# Mutating an antibody Fv against a glyoxalase superfamily protein

Our target was a Glyoxalase/Bleomycin resistance/Dioxygenase superfamily protein from the Brucella/Ochrobactrum group.

Target sequence: MNIIAHVEIPVTDIDRAIAFYSDVFRVGFGKIAEIHGNRMAYFPFEEGKEGASCALAEGEVYVPTVNGAIIYFSVTDIDAVIARATAIGSDLLFPKTALPDGGFVAEILDSEGNRIAIQQL

Starting antibody, numbered sequentially along each chain: VH: QVQLQESGPGLVKPSETLSLTCTVSGFSKPLNAVHWVRQAPGKGLEWLGVISPNGNSYYNTPFTSRLTISVDTSKNQFSLKLSSVTAADTAVYYCARFGPGDEHHWGQGTLVTVSS VL: EIVLTQSPDFQSVTPKEKVTITCRASQSVDNYLHWYQQKPDQSPKLLIKHADELVSGIPSRFSGSGSGTDFTLTINSLEAEDAATYYCQQTYEFPFTFGQGTKLEIK

Computed backbone of the complex, before any changes:
């Protein structure tokens, strides 16, 4: 059993974050949910597929950081993702780098100030 | 309200360097990149390149040897230099922000004429 | 680089009629295809983002459709103020590129 069940990405402005992740990763979000006084926007999630569920989370305890856990996003075209991120001013924090077993990784700054990773296998 | 304003000389002699500045105001967001686009009289739009505030840049292929785009974040100013200009470089030059969602903003454009 | 080919290059149309402009990409751009309107002596204005998303403040008579390589801009009841040149743009990958433009005139 993979023990990571759910990930929450802290955001300061959830509408801005939805626009960033939608533009860069080509994902859609449902309606913003309110849970325990926090606002949540969920990434598409398919049960039975690999990976954990994930949400953008806005609320008092959700403070963006470049020094936190690094979330890896699986992509099919890392160069296109880097281009779209660059076009909106996202900082390339770790350049496109080959993995030992094939594929590539890079790290970028999201709209909220988090360090996130992108991975092409 | 984001505003972009291009400035620079309207006339440049052949073989010299075209220099433009884009001053950006109304930004309070962390992400901010400036694109440069030009349009020759009566012609279509041509993307020149982009730079982020941290200096990450990409230039359109035909311009890689002549074009320099730079940023001074302390002044919210983005600069374009195009060397060795010819009459073919006569155009209206725009700076633009292609932000996330609906946050697309264009400057009013500035005509640069390359003539002796 | 990705070439965008618009059709037609020019169209003269009667007010209240439906107008269709197409944009074909030389390779897939998914939904990273955007439509601009440019009136004489003005900056381009974004109408449609990501193929089919109407930009806030743009009249609902404008719509977009398509994905991959074939895209369409539709104006469902042309107004006199819609006389302009229309451009498609792809932002799937660098270099970003524009179509050659479609000029609409009102009869």
């Amino acid at each position: 059993m993979n023990i990571i069940a759910h990930v929450e990405i802290p955001v300061t402005d959830i509408d801005r974050a939805i626009a960033f992740y939608s533009d860069v990763f080509r994902v859609g979000f449902g309606k913003i949910a309110e849970i325990h006084g926090n606002r949540m926007a969920y990434f598409p999630f398919e049960e039975g597929k690999e990976g954990a569920s994930c949400a953008l989370a806005e609320g008092e305890v959700y403070v963006p950081t470049v020094n936190g856990a690094i979330i890896y996003f699986s992509v099919t075209d890392i160069d296109a993702v880097i281009a779209r991120a660059t076009a909106i001013g996202s900082d390339l924090l770790f350049p496109k780098t080959a993995l030992p077993d094939g594929g590539f990784v890079a790290e970028i700054l999201d709209s909220e100030g988090n360090r996130i990773a992108i991975q092409q296998l | 309200q984001v505003q972009l304003q291009e400035s620079g000389p309207g006339l440049v002699k052949p073989s010299e360097t075209l220099s433009l500045t884009c001053t950006v105001s109304g930004f309070s967001k962390p992400l901010n990149a400036v694109h440069w686009v030009r349009q020759a009289p009566g012609k279509g739009l041509e993307w020149l390149g982009v730079i982020s505030p941290n200096g990450n840049s990409y230039y359109n292929t035909p311009f890689t040897s002549r074009l320099t785009i730079s940023v001074d974040t302390s002044k919210n100013q983005f600069s374009l230099k195009l060397s060795s200009v010819t009459a073919a470089d006569t155009a209206v030059y725009y700076c633009a922000r292609f932000g996330p969602g609906d946050e697309h903003h264009w400057g009013q454009g500035t005509l640069v004429t390359v003539s002796s | 680089e990705i070439v965008l080919t618009q059709s037609p290059d020019f169209q003269s149309v009667t007010p209240k009629e439906k107008v269709t402009i197409t944009c074909r990409a030389s390779q897939s751009v998914d939904n990273y295809l955007h439509w601009y309107q440019q009136k004489p002596d003005q900056s381009p204005k974004l109408l449609i983002k990501h193929a089919d998303e109407l930009v806030s403040g743009i009249p609902s008579r404008f719509s977009g459709s398509g994905s991959g390589t074939d895209f369409t801009l539709t104006i469902n009841s042309l107004e006199a103020e819609d006389a302009a040149t229309y451009y498609c743009q792809q932002t799937y990958e660098f270099p970003f590129t524009f179509g050659q433009g479609t000029k609409l005139e009102i009869k």

Every structure and every change in binding that follows came from a computational model judging predicted interfaces, and none was measured.

## 1. Light Y92D

We began in CDR-L3, where light Y92D far outperformed the starting antibody in silico. The tyrosine had rested against target A80, with its backbone hydrogen-bonded to target R84. Aspartate formed a salt bridge with that arginine, suggesting that complementary charge was worth more here than a ring. This mutant became the parent.

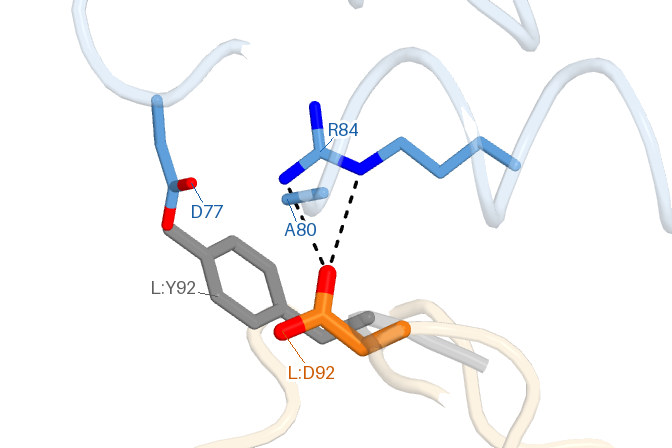
Light Y92D with target D77, A80 and R84, showing the old side chain in gray, the new in orange and target residues in blue. Dashes in these pictures mark polar contacts in a single prediction; the text goes by what most predictions agree on, which may be fewer bonds.

## 2. Light F96L

In the same loop, light F96L was disfavored by the calculation. Phenylalanine had covered A83 and A87 on a target helix, whereas leucine found no stable contact, and light T91 also left target A87. Leucine probably lacked the reach to meet these small residues.

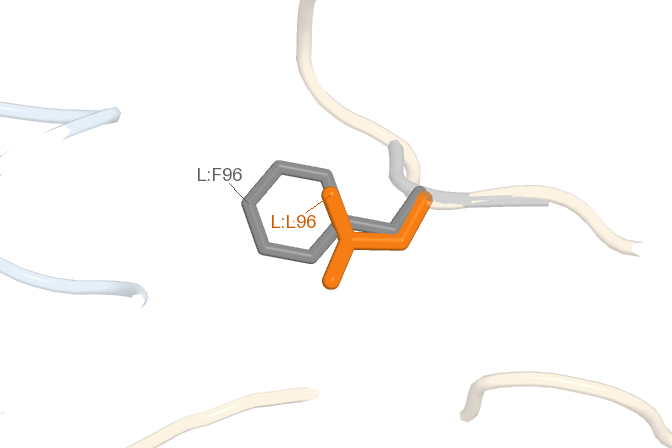
Light F96L, with the parent overlaid on the new pose and no target residue near enough to draw.

## 3. Light Y32E

Moving to CDR-L1, we saw light Y32E underperform the parent by a wide margin in silico. Tyrosine had hydrogen-bonded to the backbone of target D23; glutamate instead put a negative charge beside that acid. Repulsion was the likely problem, and the bridge from light D92 to target R84 disappeared too.

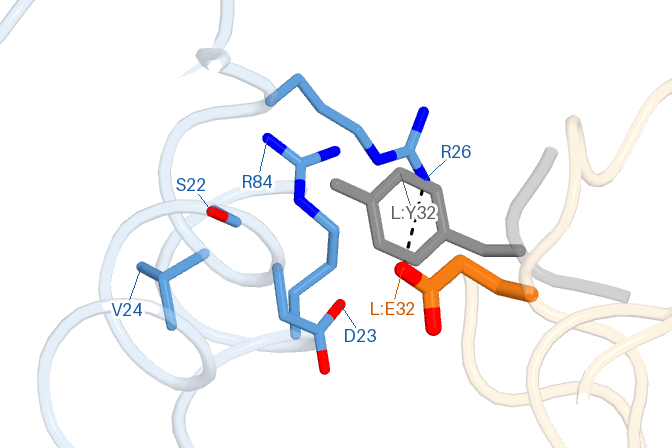
Light Y32E with target S22, D23, V24, R26 and R84.

## 4. Heavy N54P

Heavy N54P, in CDR-H2, left the prediction essentially unchanged. Asparagine had leaned on target D91, while proline only grazed target L92 and L93. Heavy S52 also lost its hydrogen bond to target D91. The contacts did not explain why this cost so little, and the parent stayed.

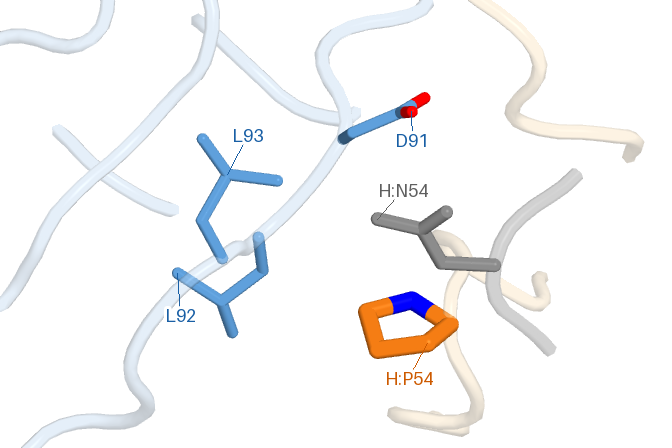
Heavy N54P with target D91, L92 and L93.

## 5. Light E93L

The calculation disfavored light E93L, back in CDR-L3. Glutamate had scarcely reached target A83, and leucine settled against target D79. A hydrocarbon beside an acid may have been poor compensation for a backbone hydrogen bond lost elsewhere, between heavy N32 and target G89.

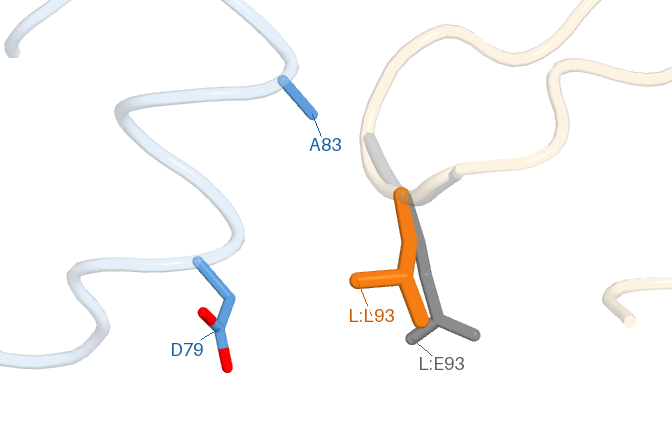
Light E93L with target D79 and A83.

## 6. Heavy F98V

In CDR-H3, heavy F98V came out about level in silico and was not kept. Both side chains only brushed target A87, I88 and G89, so the ring appeared dispensable for contact. Elsewhere, gains at heavy A33 and N56 may have balanced losses at heavy P30.

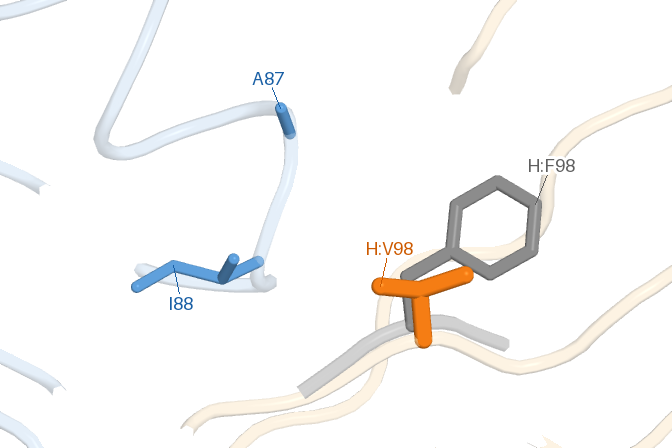
Heavy F98V with target A87 and I88.

## 7. Light D92R

Light D92R reversed a charge in CDR-L3 and was strongly disfavored by the calculation. Arginine found a salt bridge of its own, to target D77, but placed positive charge near target R84, the aspartate's former partner. Apparently the new pairing could not make up for turning attraction into repulsion.

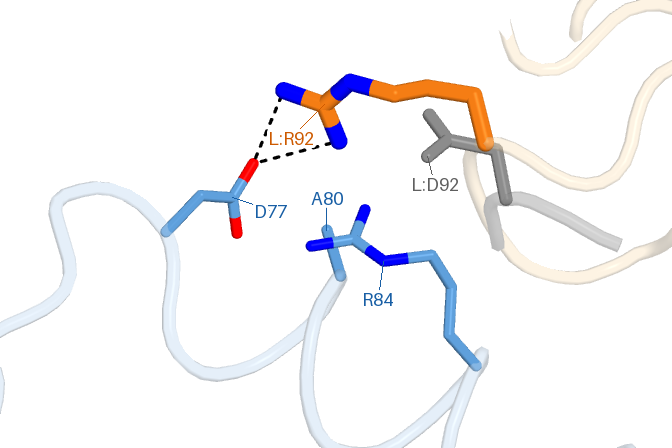
Light D92R with target D77, A80 and R84.

## 8. Heavy P53L

The CDR-H2 mutant heavy P53L greatly underperformed in silico. Neither residue did more than skim target D91, so direct contacts told us little. However, heavy N32 and A33 lost their hold on target G89, and heavy V50 left target T86, hinting that leucine disturbed the seating of its neighbors.

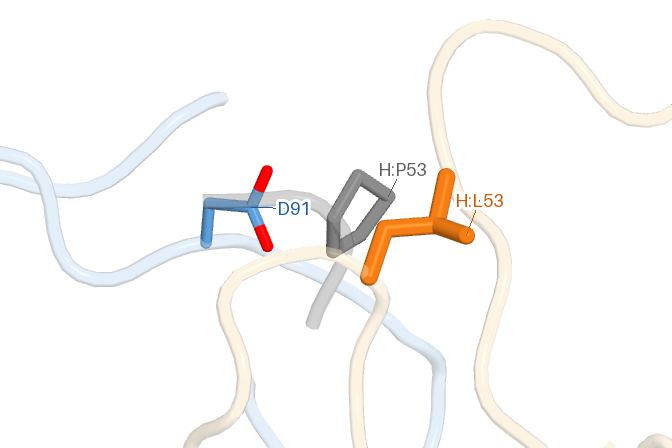
Heavy P53L with target D91.

## 9. Heavy P100M

With heavy P100M in CDR-H3, the calculation came down heavily against the mutation. Proline had nestled among target R16, A19, F20 and I88, a largely hydrophobic patch. Methionine could not be placed reliably, so we could only infer that the compact, rigid ring helped the loop fit.

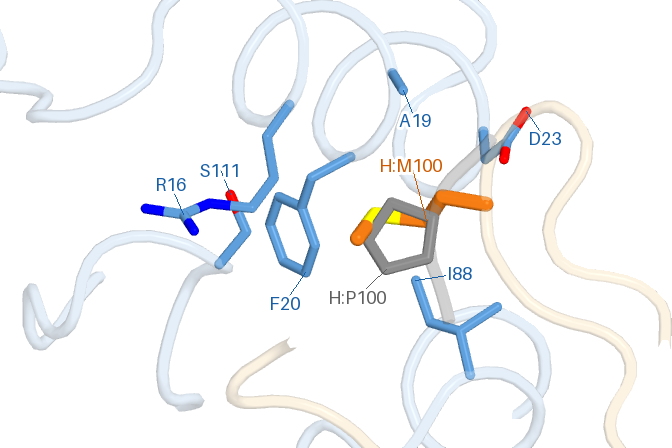
Heavy P100M with target R16, A19, F20, D23, I88 and S111.

## 10. Light F94I

Light F94I, in CDR-L3, outperformed the parent in silico. Phenylalanine had touched target A83 and T86; isoleucine lay across target A83 and A87, while heavy N56 gained a hydrogen bond to target T86. The smaller, branched side chain may have suited the alanines and left the threonine accessible. It joined light Y92D in the new parent.

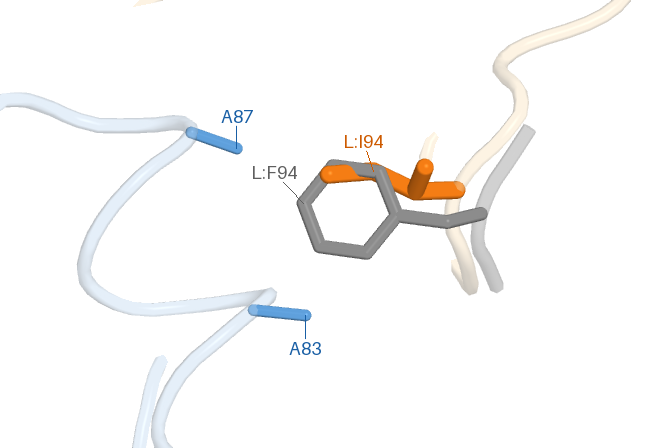
Light F94I with target A83 and A87, the previous parent overlaid on the new pose.

## 11. Heavy N56L

Next came heavy N56L in CDR-H2, which the calculation disfavored. Leucine preserved contact with target T86 and L92 but could not hydrogen-bond to the threonine. That probably mattered, although heavy G101 and light Y32 also lost their hydrogen bonds to target D23.

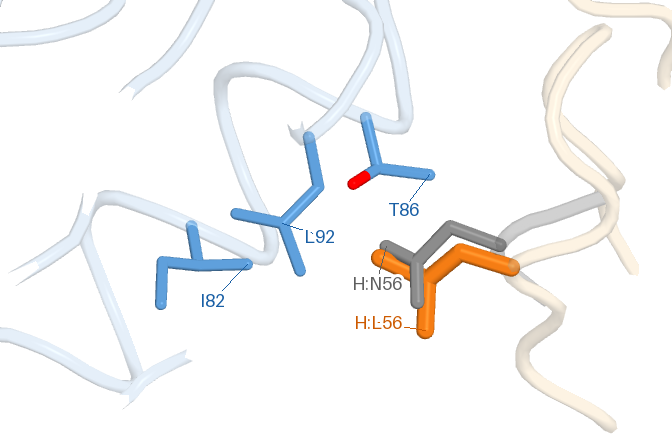
Heavy N56L with target I82, T86 and L92.

## 12. Light Y32F

Removing a hydroxyl from CDR-L1, light Y32F underperformed in silico. The ring still met target D23 and R26, but its hydrogen bond to that aspartate vanished, as did the one from heavy G101. Together with the glutamate mutant, this suggested a preference for an uncharged hydrogen-bond donor.

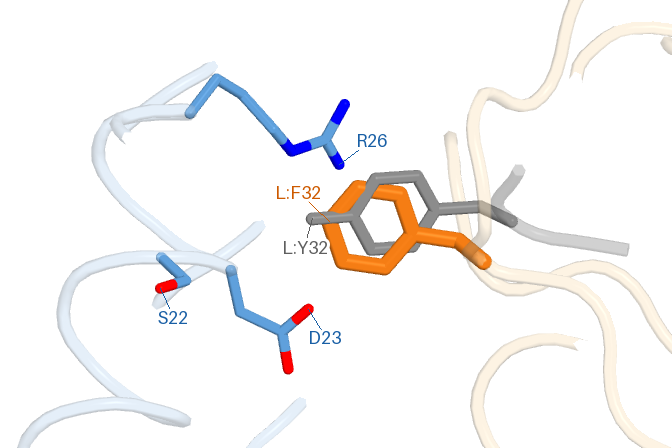
Light Y32F with target S22, D23 and R26.

## 13. Light F96N

Light F96N, in CDR-L3, was sharply disfavored by the calculation. Where phenylalanine had pressed against target A87, asparagine hardly reached it, and CDR-H2 lost contacts as well. As with leucine, a shorter side chain seemed inadequate, and polarity may have added to the penalty.

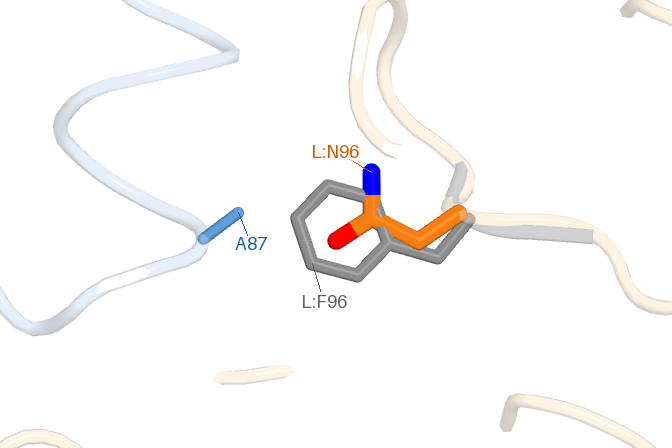
Light F96N with target A87, the parent overlaid on the new pose.

## 14. Heavy G101W

Heavy G101W added bulk to CDR-H3 and made little computed difference. Tryptophan spread over target R16, A19, F20, I88 and S111, but the hydrogen bonds to target D23 from the glycine backbone and light Y32 were gone. Added burial plausibly just offset those losses. Glycine stayed.

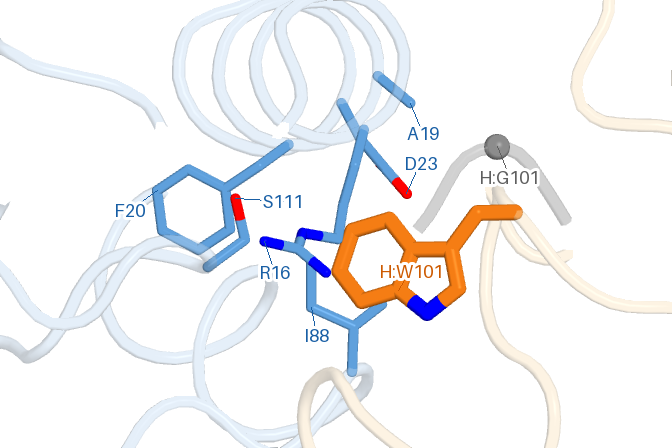
Heavy G101W with target R16, A19, F20, D23, I88 and S111.

## 15. Heavy N56F

Back in CDR-H2, heavy N56F underperformed severely in silico. The ring reached target I82 as well as T86 and L92, yet, like leucine, gave up the hydrogen bond to the threonine. Hydrophobic contact seemed no substitute, though the contacts left unclear why this penalty was larger.

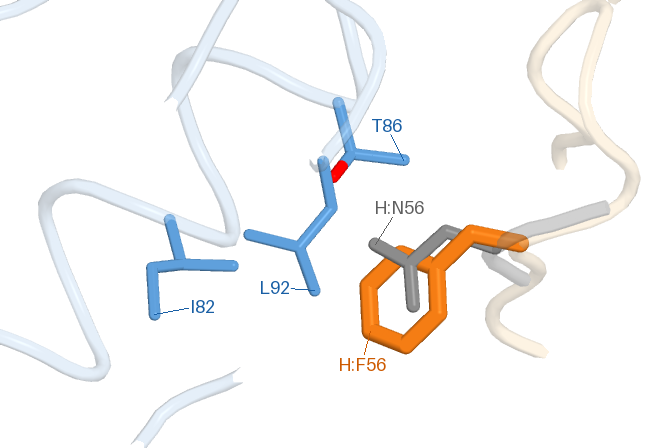
Heavy N56F with target I82, T86 and L92.

## 16. Heavy P53G

The calculation favored heavy P53G, in the same loop. Proline, which has no backbone NH, had simply rested against target D91, whereas glycine made a backbone hydrogen bond to it. That bond was the likely benefit; leucine, in an earlier parent, had not formed it. This mutant became the parent.

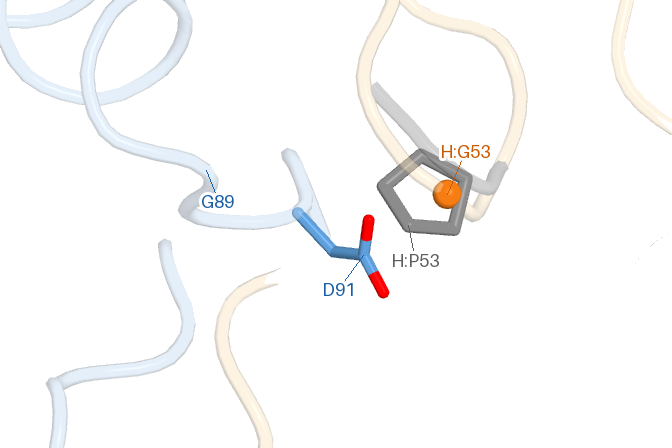
Heavy P53G with target G89 and D91.

## 17. Heavy G53Y

At that same position, heavy G53Y was neither favored nor disfavored by the calculation. Tyrosine retained the backbone hydrogen bond to target D91, suggesting that this bond mattered more than small size. The parent kept its glycine.

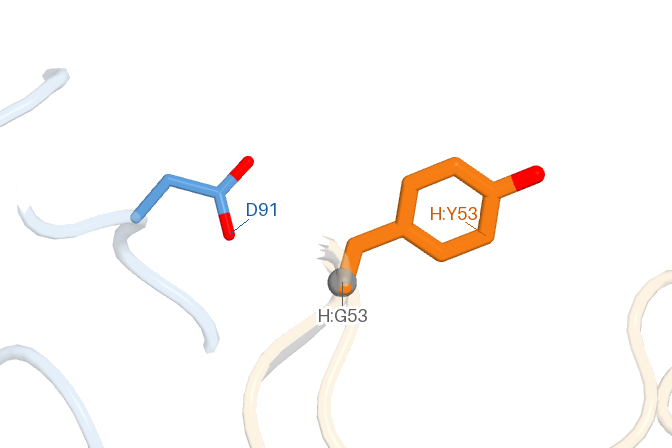
Heavy G53Y with target D91.

## What the predictions favored

The best design was light Y92D + light F94I + heavy P53G, which far outperformed the starting antibody in silico and had a confidently predicted interface.

Final sequence: VH: QVQLQESGPGLVKPSETLSLTCTVSGFSKPLNAVHWVRQAPGKGLEWLGVISGNGNSYYNTPFTSRLTISVDTSKNQFSLKLSSVTAADTAVYYCARFGPGDEHHWGQGTLVTVSS VL: EIVLTQSPDFQSVTPKEKVTITCRASQSVDNYLHWYQQKPDQSPKLLIKHADELVSGIPSRFSGSGSGTDFTLTINSLEAEDAATYYCQQTDEIPFTFGQGTKLEIK

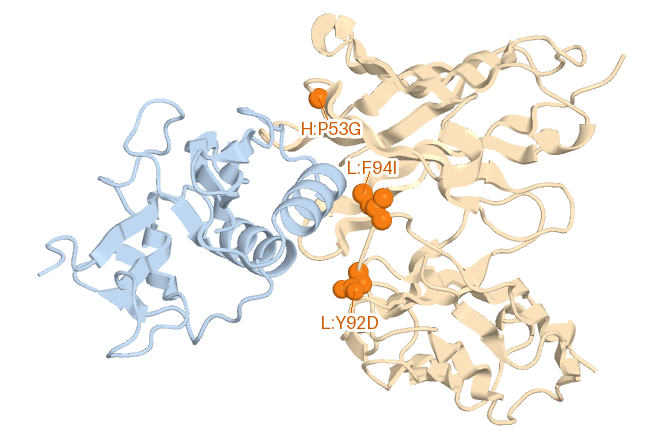
The whole final complex, with the target pale blue, the antibody pale orange and side chains that differ from the start as orange spheres.

On the light chain, the predictions favored an acid at position 92, which paired with target R84 at first and with target R26 in the final model. They favored tyrosine at light 32, hydrogen-bonding to target D23. Over the target's helical alanines, A83 and A87, they preferred hydrophobic residues of suitable size: isoleucine at light 94 and phenylalanine at light 96.

On the heavy chain, they favored proline at 100 against target A19, F20 and I88, asparagine at 56 bonding to target T86, and a backbone at 53 that bonded to target D91, as with glycine or tyrosine. Heavy P30, L31, N32, H35, S52 and Y58 also supported the final interface but were never varied. Heavy 54, 98 and 101 each tolerated the mutation tried, without gain.

By these predictions, the things to avoid were like charges near target D23 or R84, smaller residues at light 96, hydrophobic replacements that removed the hydrogen bonds at light 32 or heavy 56, methionine at heavy 100, and leucine at heavy 53 or light 93.